A binder for this site had to cover a largely nonpolar helix while accommodating the charged side chains and exposed backbone groups around it. Burying the helix face could release ordered water, but any polar group buried with it would need a new partner. The target was a ubiquitin-like domain-containing protein from the Terrabacteria group, and the binder was a helical minibinder of 90 residues.

Target sequence: MSATATPSKVRLFLEDHTGNKRREARVAAEAPVRELVPAVITALGLPTTDPRGRPQHYHLAYENRQLQMEETLEAAGVVEGATLTVVPEMTAG

Starting binder sequence: MKHEERKEEENYELRRMIARSIFNRAKNILDLDDSPEDYLEIFKNMLEQFSKMSLEGLIEYFEYYGKFDSKYEEDFKELREMFEAIYKSQ

Predicted starting complex, target first:
């Protein structure tokens, strides 16, 4: 028996850190952030490499808080209609 | 046929395996309300971007996002072994 009317996904907005790229999406609220980041990067068309050819890593931010990679959107309190920001990580340190 | 050409083909196939694994997992958790054709275009763009990484960088990228997912532990081991076989034999 499949329950198809009650989604496990939360409808929200994904945007890059400049605010110039924005998409509406449904996202599995129980998935860890680490699994969401590559999909969000791809959905927004963000670079996967820095200018030196190294991997460009990102994190998700919600209400100016960086979400932990093991955290779920549900545990973070992300609600329907929220905005998540994809923020590039600086690895030069 | 030179060994280097064979290694390049294996390198390319390994990149495709890594990209497919990441994309398949991401597809299960993210829905853009896009058509199947739009999802295909997104996947193609992901493969294009991954082709610009070194193989070492792509494996690091894959491990960074997937290291806590036990469903993919065997994939990680296999990919790491293939990477070592290709690059450590240089």
């Amino acid at each position: 028996m499949s329950a198809t009317a009650t989604p496990s996904k939360v409808r929200l907005f994904l945007e890059d850190h400049t605010g110039n790229k924005r998409r509406e999406a449904r996202v599995a609220a129980e998935a860890p952030v680490r699994e969401l980041v590559p999909a969000v990067i791809t959905a927004l068309g963000l670079p996967t490499t820095d200018p030196r050819g190294r991997p460009q890593h990102y994190h998700l931010a919600y209400e100016n808080r960086q979400l932990q990679m093991e955290e779920t959107l549900e545990a973070a309190g992300v609600v329907e209609g929220a905005t998540l920001t994809v923020v590039p990580e600086m690895t030069a340190g | 046929m030179k060994h280097e050409e064979r290694k390049e083909e294996e390198n390319y196939e390994l990149r495709r395996m890594i990209a497919r694994s990441i994309f398949n997992r991401a597809k299960n958790i993210l829905d853009l309300d896009d058509s199947p054709e739009d999802y295909l275009e997104i996947f193609k763009n992901m493969l294009e971007q991954f082709s610009k990484m070194s193989l070492e960088g792509l494996i690091e990228y894959f491990e960074y996002y997937g290291k806590f997912d036990s469903k993919y532990e065997e994939d990680f081991k296999e990919l790491r072994e293939m990477f070592e076989a290709i690059y450590k034999s240089q």

All structures and binding changes described here were computational predictions, not experimental observations. Each design was built from, and compared with, the best design so far. Residues belong to the binder unless identified as the target's.

## Position 32

With Leu32 to Phe, predicted binding held steady. The loop leucine had rested against the target's Ala43, but the variant could not be placed reliably, leaving the fit of the larger ring uncertain. The edit was not kept.

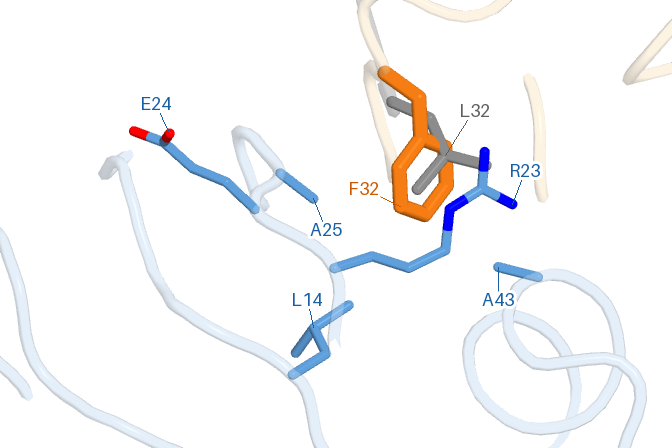
Leu32 to Phe near the target's Leu14, Arg23 and Ala43, with the old side chain gray, the new one orange and target residues blue. Here and below, any dashes link polar atoms that lie close in one sampled model; the text goes by what most predictions agree on, which may be fewer bonds.

## Positions 25, 53 and 68

Arg25 to Tyr, Met53 to Lys and Phe68 to Glu were together predicted to be unfavorable for binding. Arg25 had grazed the target's Glu35, Met53 had lain against its Thr48, Thr49 and Pro55, and Phe68 had made a backbone hydrogen bond with its Arg34. No dependable pose emerged, although replacing two nonpolar side chains with charges may have made burial costly. The edits were dropped.

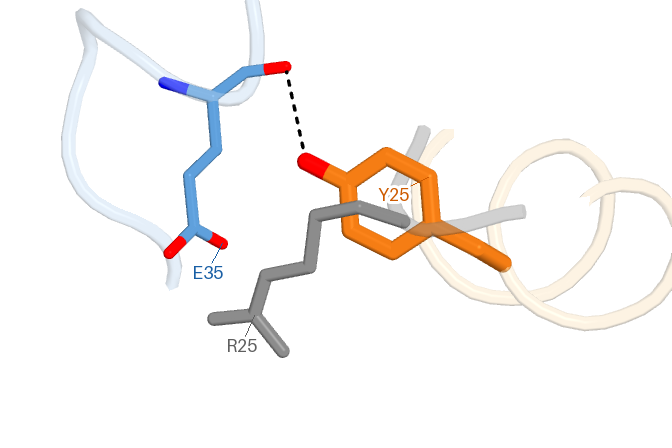
Arg25 to Tyr beside the target's Glu35.

## Positions 23, 31 and 69

With Phe23 to Tyr, Asp31 to Gly and Asp69 to Met, the modelled binder held the target more firmly. Tyr23 gained contact with the target's Thr42, and Met69 removed a negative charge near its Glu35, plausibly relieving repulsion. Gly31 gave up a salt bridge and backbone hydrogen bond to the target's Arg26, while Leu30 acquired a backbone bond there. No edit could be credited alone, and all three entered the best design so far.

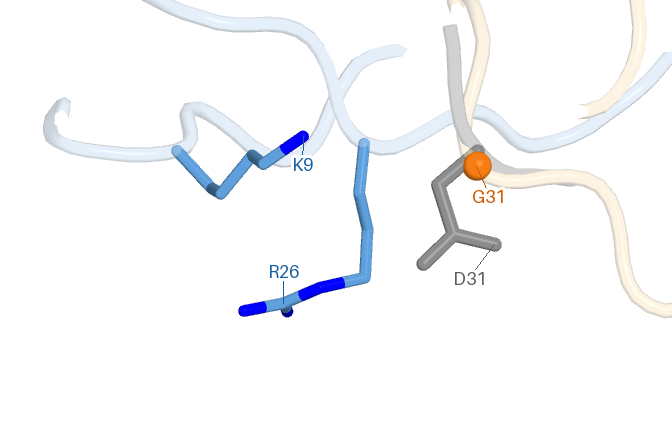
Asp31 to Gly near the target's Lys9 and Arg26.

## Positions 49, 53 and 61

With Gln49 to Lys, Met53 to Phe and Tyr61 to Asp, the binder appeared in the model to bind far less tightly. Gln49 had hydrogen-bonded to the target's Leu46 backbone and Thr48, while Met53 and Tyr61 had touched its Thr49 and Thr48, respectively. The new arrangement was unresolved, but lysine cannot both donate and accept hydrogen bonds as an amide does, and aspartate offers little nonpolar surface. None was retained.

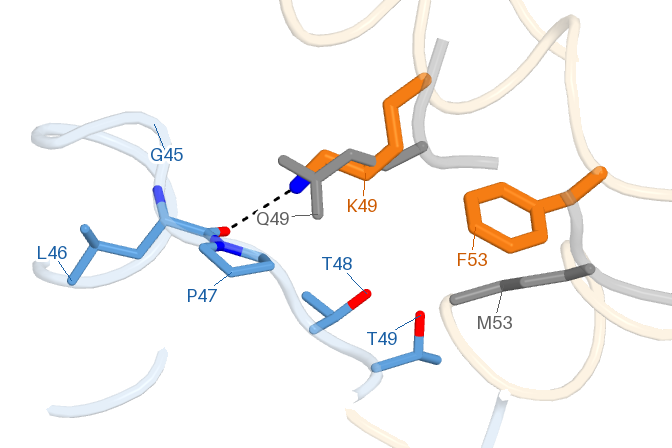
Gln49 to Lys and Met53 to Phe along the target's loop from Gly45 to Thr49.

## Positions 30, 68 and 71

With Leu30 to Ala, Phe68 to Lys and Lys71 to Arg, predicted binding weakened sharply. Leu30 had nestled among the target's Leu14, Ala39 and Val40, Phe68 had leaned on its Arg34, and Lys71 had brushed its Glu35. Without a trustworthy pose, an underfilled hydrophobic patch and repulsion between Lys68 and the target's Arg34 remained only possibilities. The set was discarded.

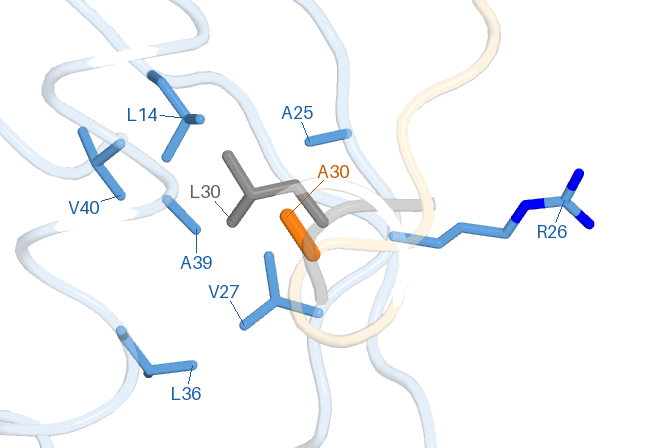
Leu30 to Ala among the target's Leu14, Ala39 and Val40.

## Positions 5, 39 and 78

Glu5 to Lys, Tyr39 to Ile and Glu78 to Lys were computed to be neutral for binding. None of these positions touched the target consistently before or after, which probably explained why even two charge reversals mattered little. The edits were not carried forward.

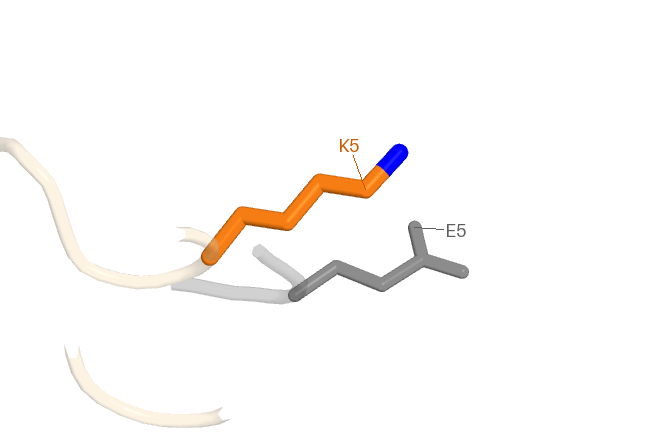
Glu5 to Lys, with no target residue close enough to be drawn.

## Positions 30, 34 and 69

With Leu30 to Met, Asp34 to Trp and Met69 to Tyr, the binder was predicted to hold the target much less firmly, and the edits were dropped. The complex could not be modelled with confidence. Tryptophan could not preserve the salt bridge from Asp34 to the target's Arg23, and methionine may have fitted the leucine's patch poorly. Met69 had only skimmed the target's Pro38.

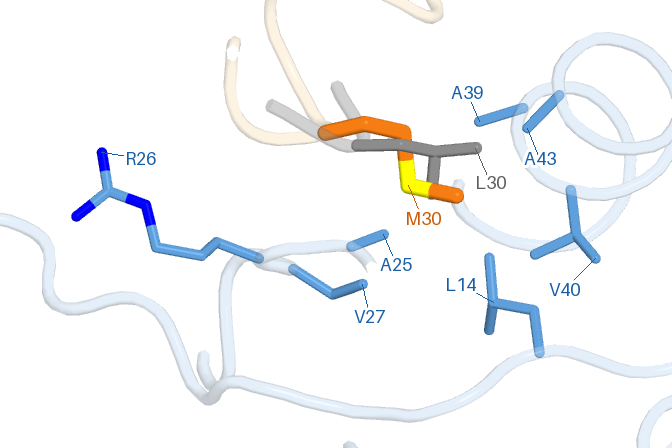
Leu30 to Met near the target's Leu14, Ala25, Ala39 and Val40.

## Positions 30, 49 and 60

With Leu30 to Trp, Gln49 to Ser and Glu60 to Leu, the modelled binder appeared to bind far less tightly. No reliable pose was found. Tryptophan may have overcrowded the leucine's place against the target's helix, and serine was probably too short to reproduce the glutamine's hydrogen bonds. Glu60 had rested on the target's Pro55. These edits were also set aside.

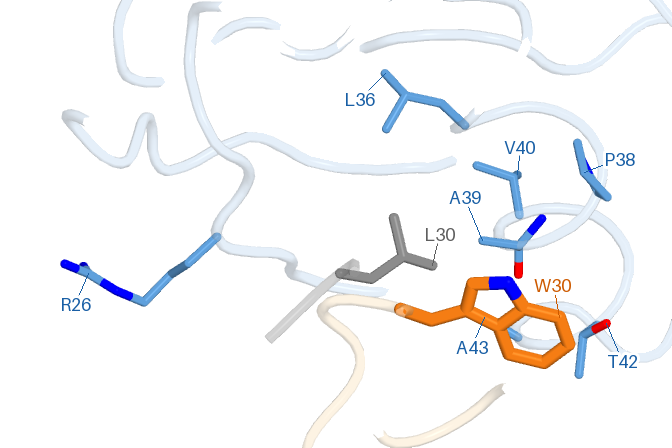
Leu30 to Trp, laid onto the earlier design's pose, near the target's Leu36, Ala39 and Val40.

## Position 68

With Phe68 to Trp, computed binding was essentially unchanged. Both rings lay against the target's Arg34, so the larger one found no new partner. A few contacts appeared elsewhere without evident benefit, and phenylalanine stayed.

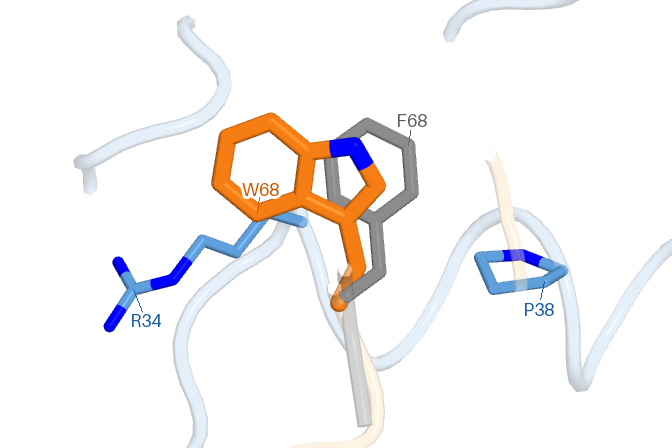
Phe68 to Trp beside the target's Arg34 and Pro38.

## Positions 4, 39 and 65

Glu4 to Ser, Tyr39 to Ile and Tyr65 to Val were predicted to be favorable for binding. Only position 65, in the third helix, contacted the target. Valine lost the tyrosine's hydrogen bonds to the target's Pro38 backbone and Thr42 but still met the proline, which Phe68 now reached too. The smaller side chain may have allowed a closer fit, although it was never tested alone. This became the best design so far.

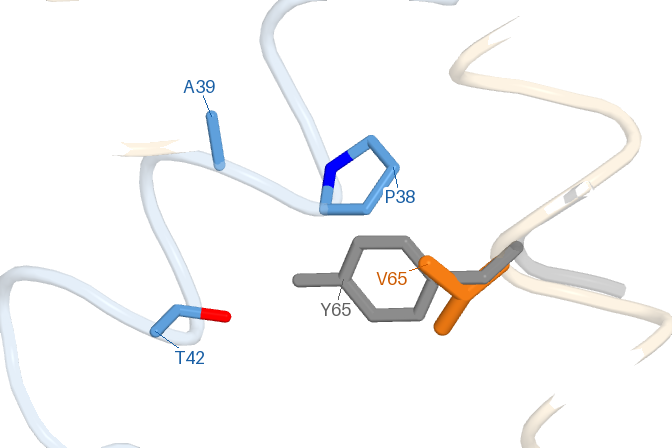
Tyr65 to Val near the target's Pro38, Ala39 and Thr42.

## Position 68

With Phe68 to Met, the binder held the target more firmly in the prediction. Phenylalanine had touched the target's Arg34 and Pro38. Methionine kept both contacts, added the target's Val37 and Met69, and made a backbone hydrogen bond with its Arg34. The flexible, nonpolar chain probably followed this surface better than a rigid ring. This single edit was carried forward.

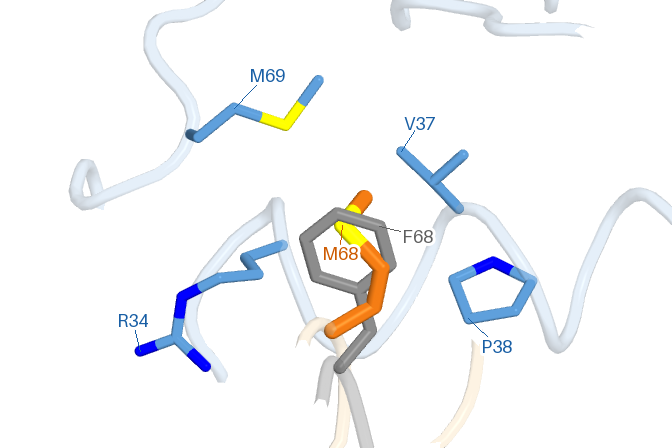
Phe68 to Met among the target's Arg34, Val37, Pro38 and Met69.

## Positions 33, 45 and 54

With Asp33 to Asn, Asn45 to Asp and Ser54 to Thr, the modelled binder appeared to bind just as tightly. Positions 33 and 54 had no persistent target contact in either form. Contact between position 45 and the target's Gly45 loosened, while Lys71 gained a salt bridge to its Glu35, perhaps in compensation. The edits were not kept.

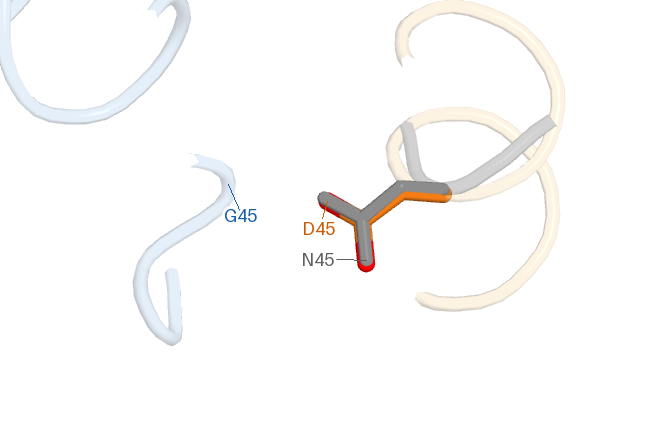
Asn45 to Asp beside the target's Gly45.

## Positions 60, 61 and 71

With Glu60 to Asp, Tyr61 to Phe and Lys71 to Phe, predicted binding held steady. Positions 60 and 61 lost the target's Pro55, although Phe61 still touched its Thr48. Position 71 left the target's Glu35, and Arg25 formed a salt bridge there. These lost contacts thus seemed dispensable in this combination, but the best design so far stood.

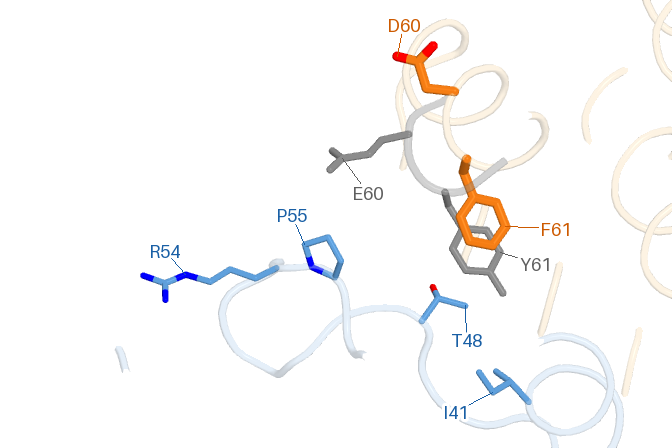
Tyr61 to Phe and Glu60 to Asp near the target's Thr48, Arg54 and Pro55.

## Positions 46, 61 and 72

Met46 to Phe, Tyr61 to Trp and Tyr72 to Ala were computed to be strongly unfavorable for binding and were discarded. Phe46 kept the target's Thr42 and added its Thr48, while Trp61 retained its Thr48 and Pro55. Ala72 lost a marginal contact with the target's Glu35, and the binder's Met69 left the target's Ala39. These modest changes did not explain so large a decline.

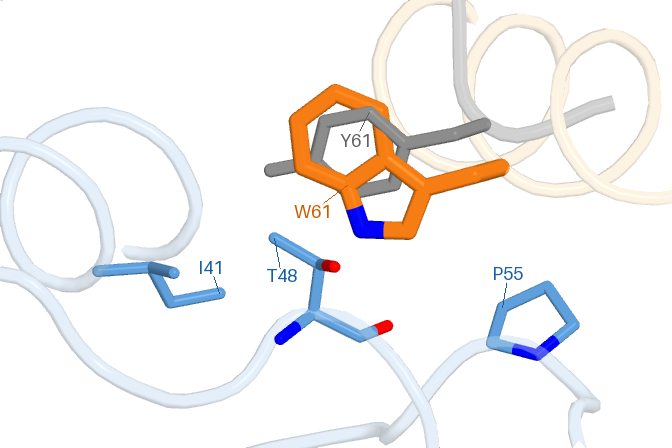
Tyr61 to Trp near the target's Ile41, Thr48 and Pro55.

## Positions 30, 34 and 64

With Leu30 to Gly, Asp34 to Gln and Tyr64 to Phe, the binder was expected to hold the target far less firmly. Its placement was uncertain. Glycine removed a side chain that bridged the target's strands and helix, and glutamine lacked the charge to pair with its Arg23. Tyr64, which had lain against the target's Pro55 and His57, lost only its hydroxyl. None was adopted.

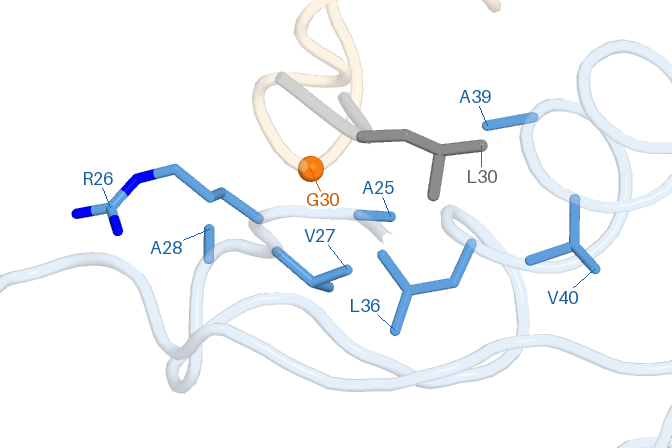
Leu30 to Gly near the target's Ala25, Arg26, Ala39 and Val40.

## Positions 32, 61 and 68

With Leu32 to Ile, Tyr61 to Phe and Met68 to Val, the binder appeared in the model to bind much less tightly. No credible pose resulted. Leu32 had been peripheral, and Phe61 had been tolerated earlier, so suspicion fell on valine, which was probably too short to span the target's Arg34, Val37, Pro38 and Met69. The edits were dropped.

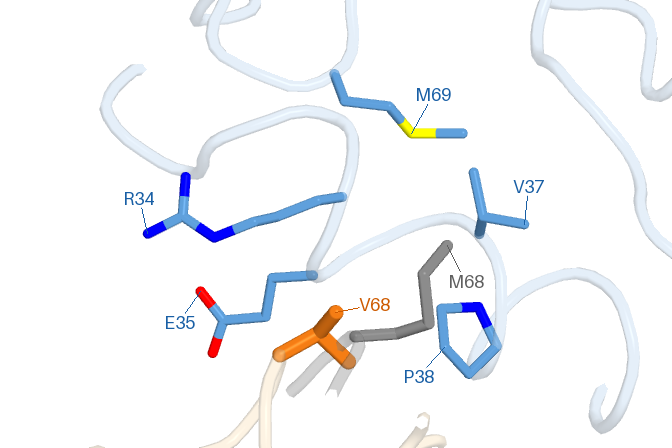
Met68 to Val near the target's Arg34, Val37, Pro38 and Met69.

## Positions 28, 30 and 34

With Asn28 to Leu, Leu30 to Asp and Asp34 to Ser, predicted binding weakened greatly. Leu28 gained contacts with the target's Ala28, Glu35 and Leu36. Asp30 left the hydrophobic patch for a salt bridge with the target's Lys9, Ser34 lost the bridge to its Arg23, and Ala26 parted from its helix. The new contacts apparently could not repay these losses, and the edits were not kept.

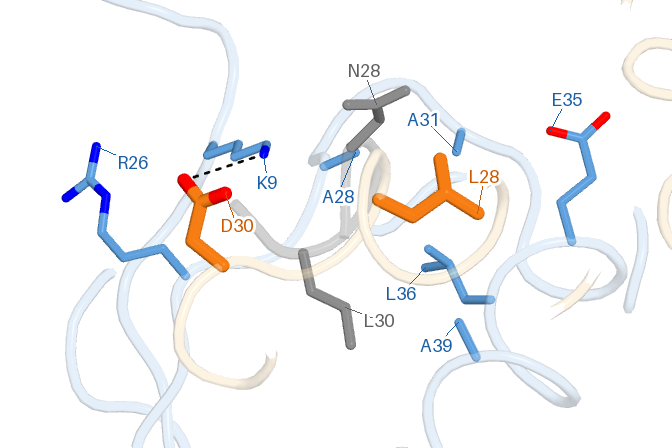
Leu30 to Asp and Asn28 to Leu near the target's Lys9, Ala28, Glu35 and Leu36, with the old binder laid onto the new pose.

## What the target asked of a binder

The best design overall carried Glu4 to Ser, Phe23 to Tyr, Asp31 to Gly, Tyr39 to Ile, Tyr65 to Val, Phe68 to Met and Asp69 to Met. It was predicted to bind far better than the starting design, with a confidently modelled interface.

Final binder sequence: MKHSERKEEENYELRRMIARSIYNRAKNILGLDDSPEDILEIFKNMLEQFSKMSLEGLIEYFEYVGKMMSKYEEDFKELREMFEAIYKSQ

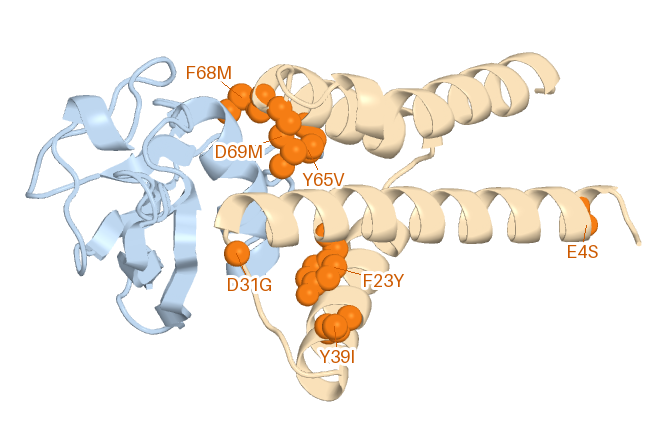
The final complex, with the target pale blue, the binder pale orange and side chains that differ from the start as orange spheres.

The predictions favored nonpolar cover for the target's helix: leucine at position 30 against its Leu14, Ala25, Ala39 and Val40, valine at 65 against its Pro38, and methionine at 68 and 69. Around this core, they favored backbone bonds from positions 30 and 31 to the target's Arg26, an acid at 34 for its Arg23, an amide at 49 for its Leu46 and Thr48, and tyrosine or phenylalanine at 61.

They disfavored designs that replaced Leu30, Asp34 or Gln49, put a charge or valine at 68, or kept the acid at 69 near the target's Glu35. Those edits always came in groups, so their individual costs remained inferences. The one improvement traced to a single edit came from flexible, nonpolar methionine at position 68.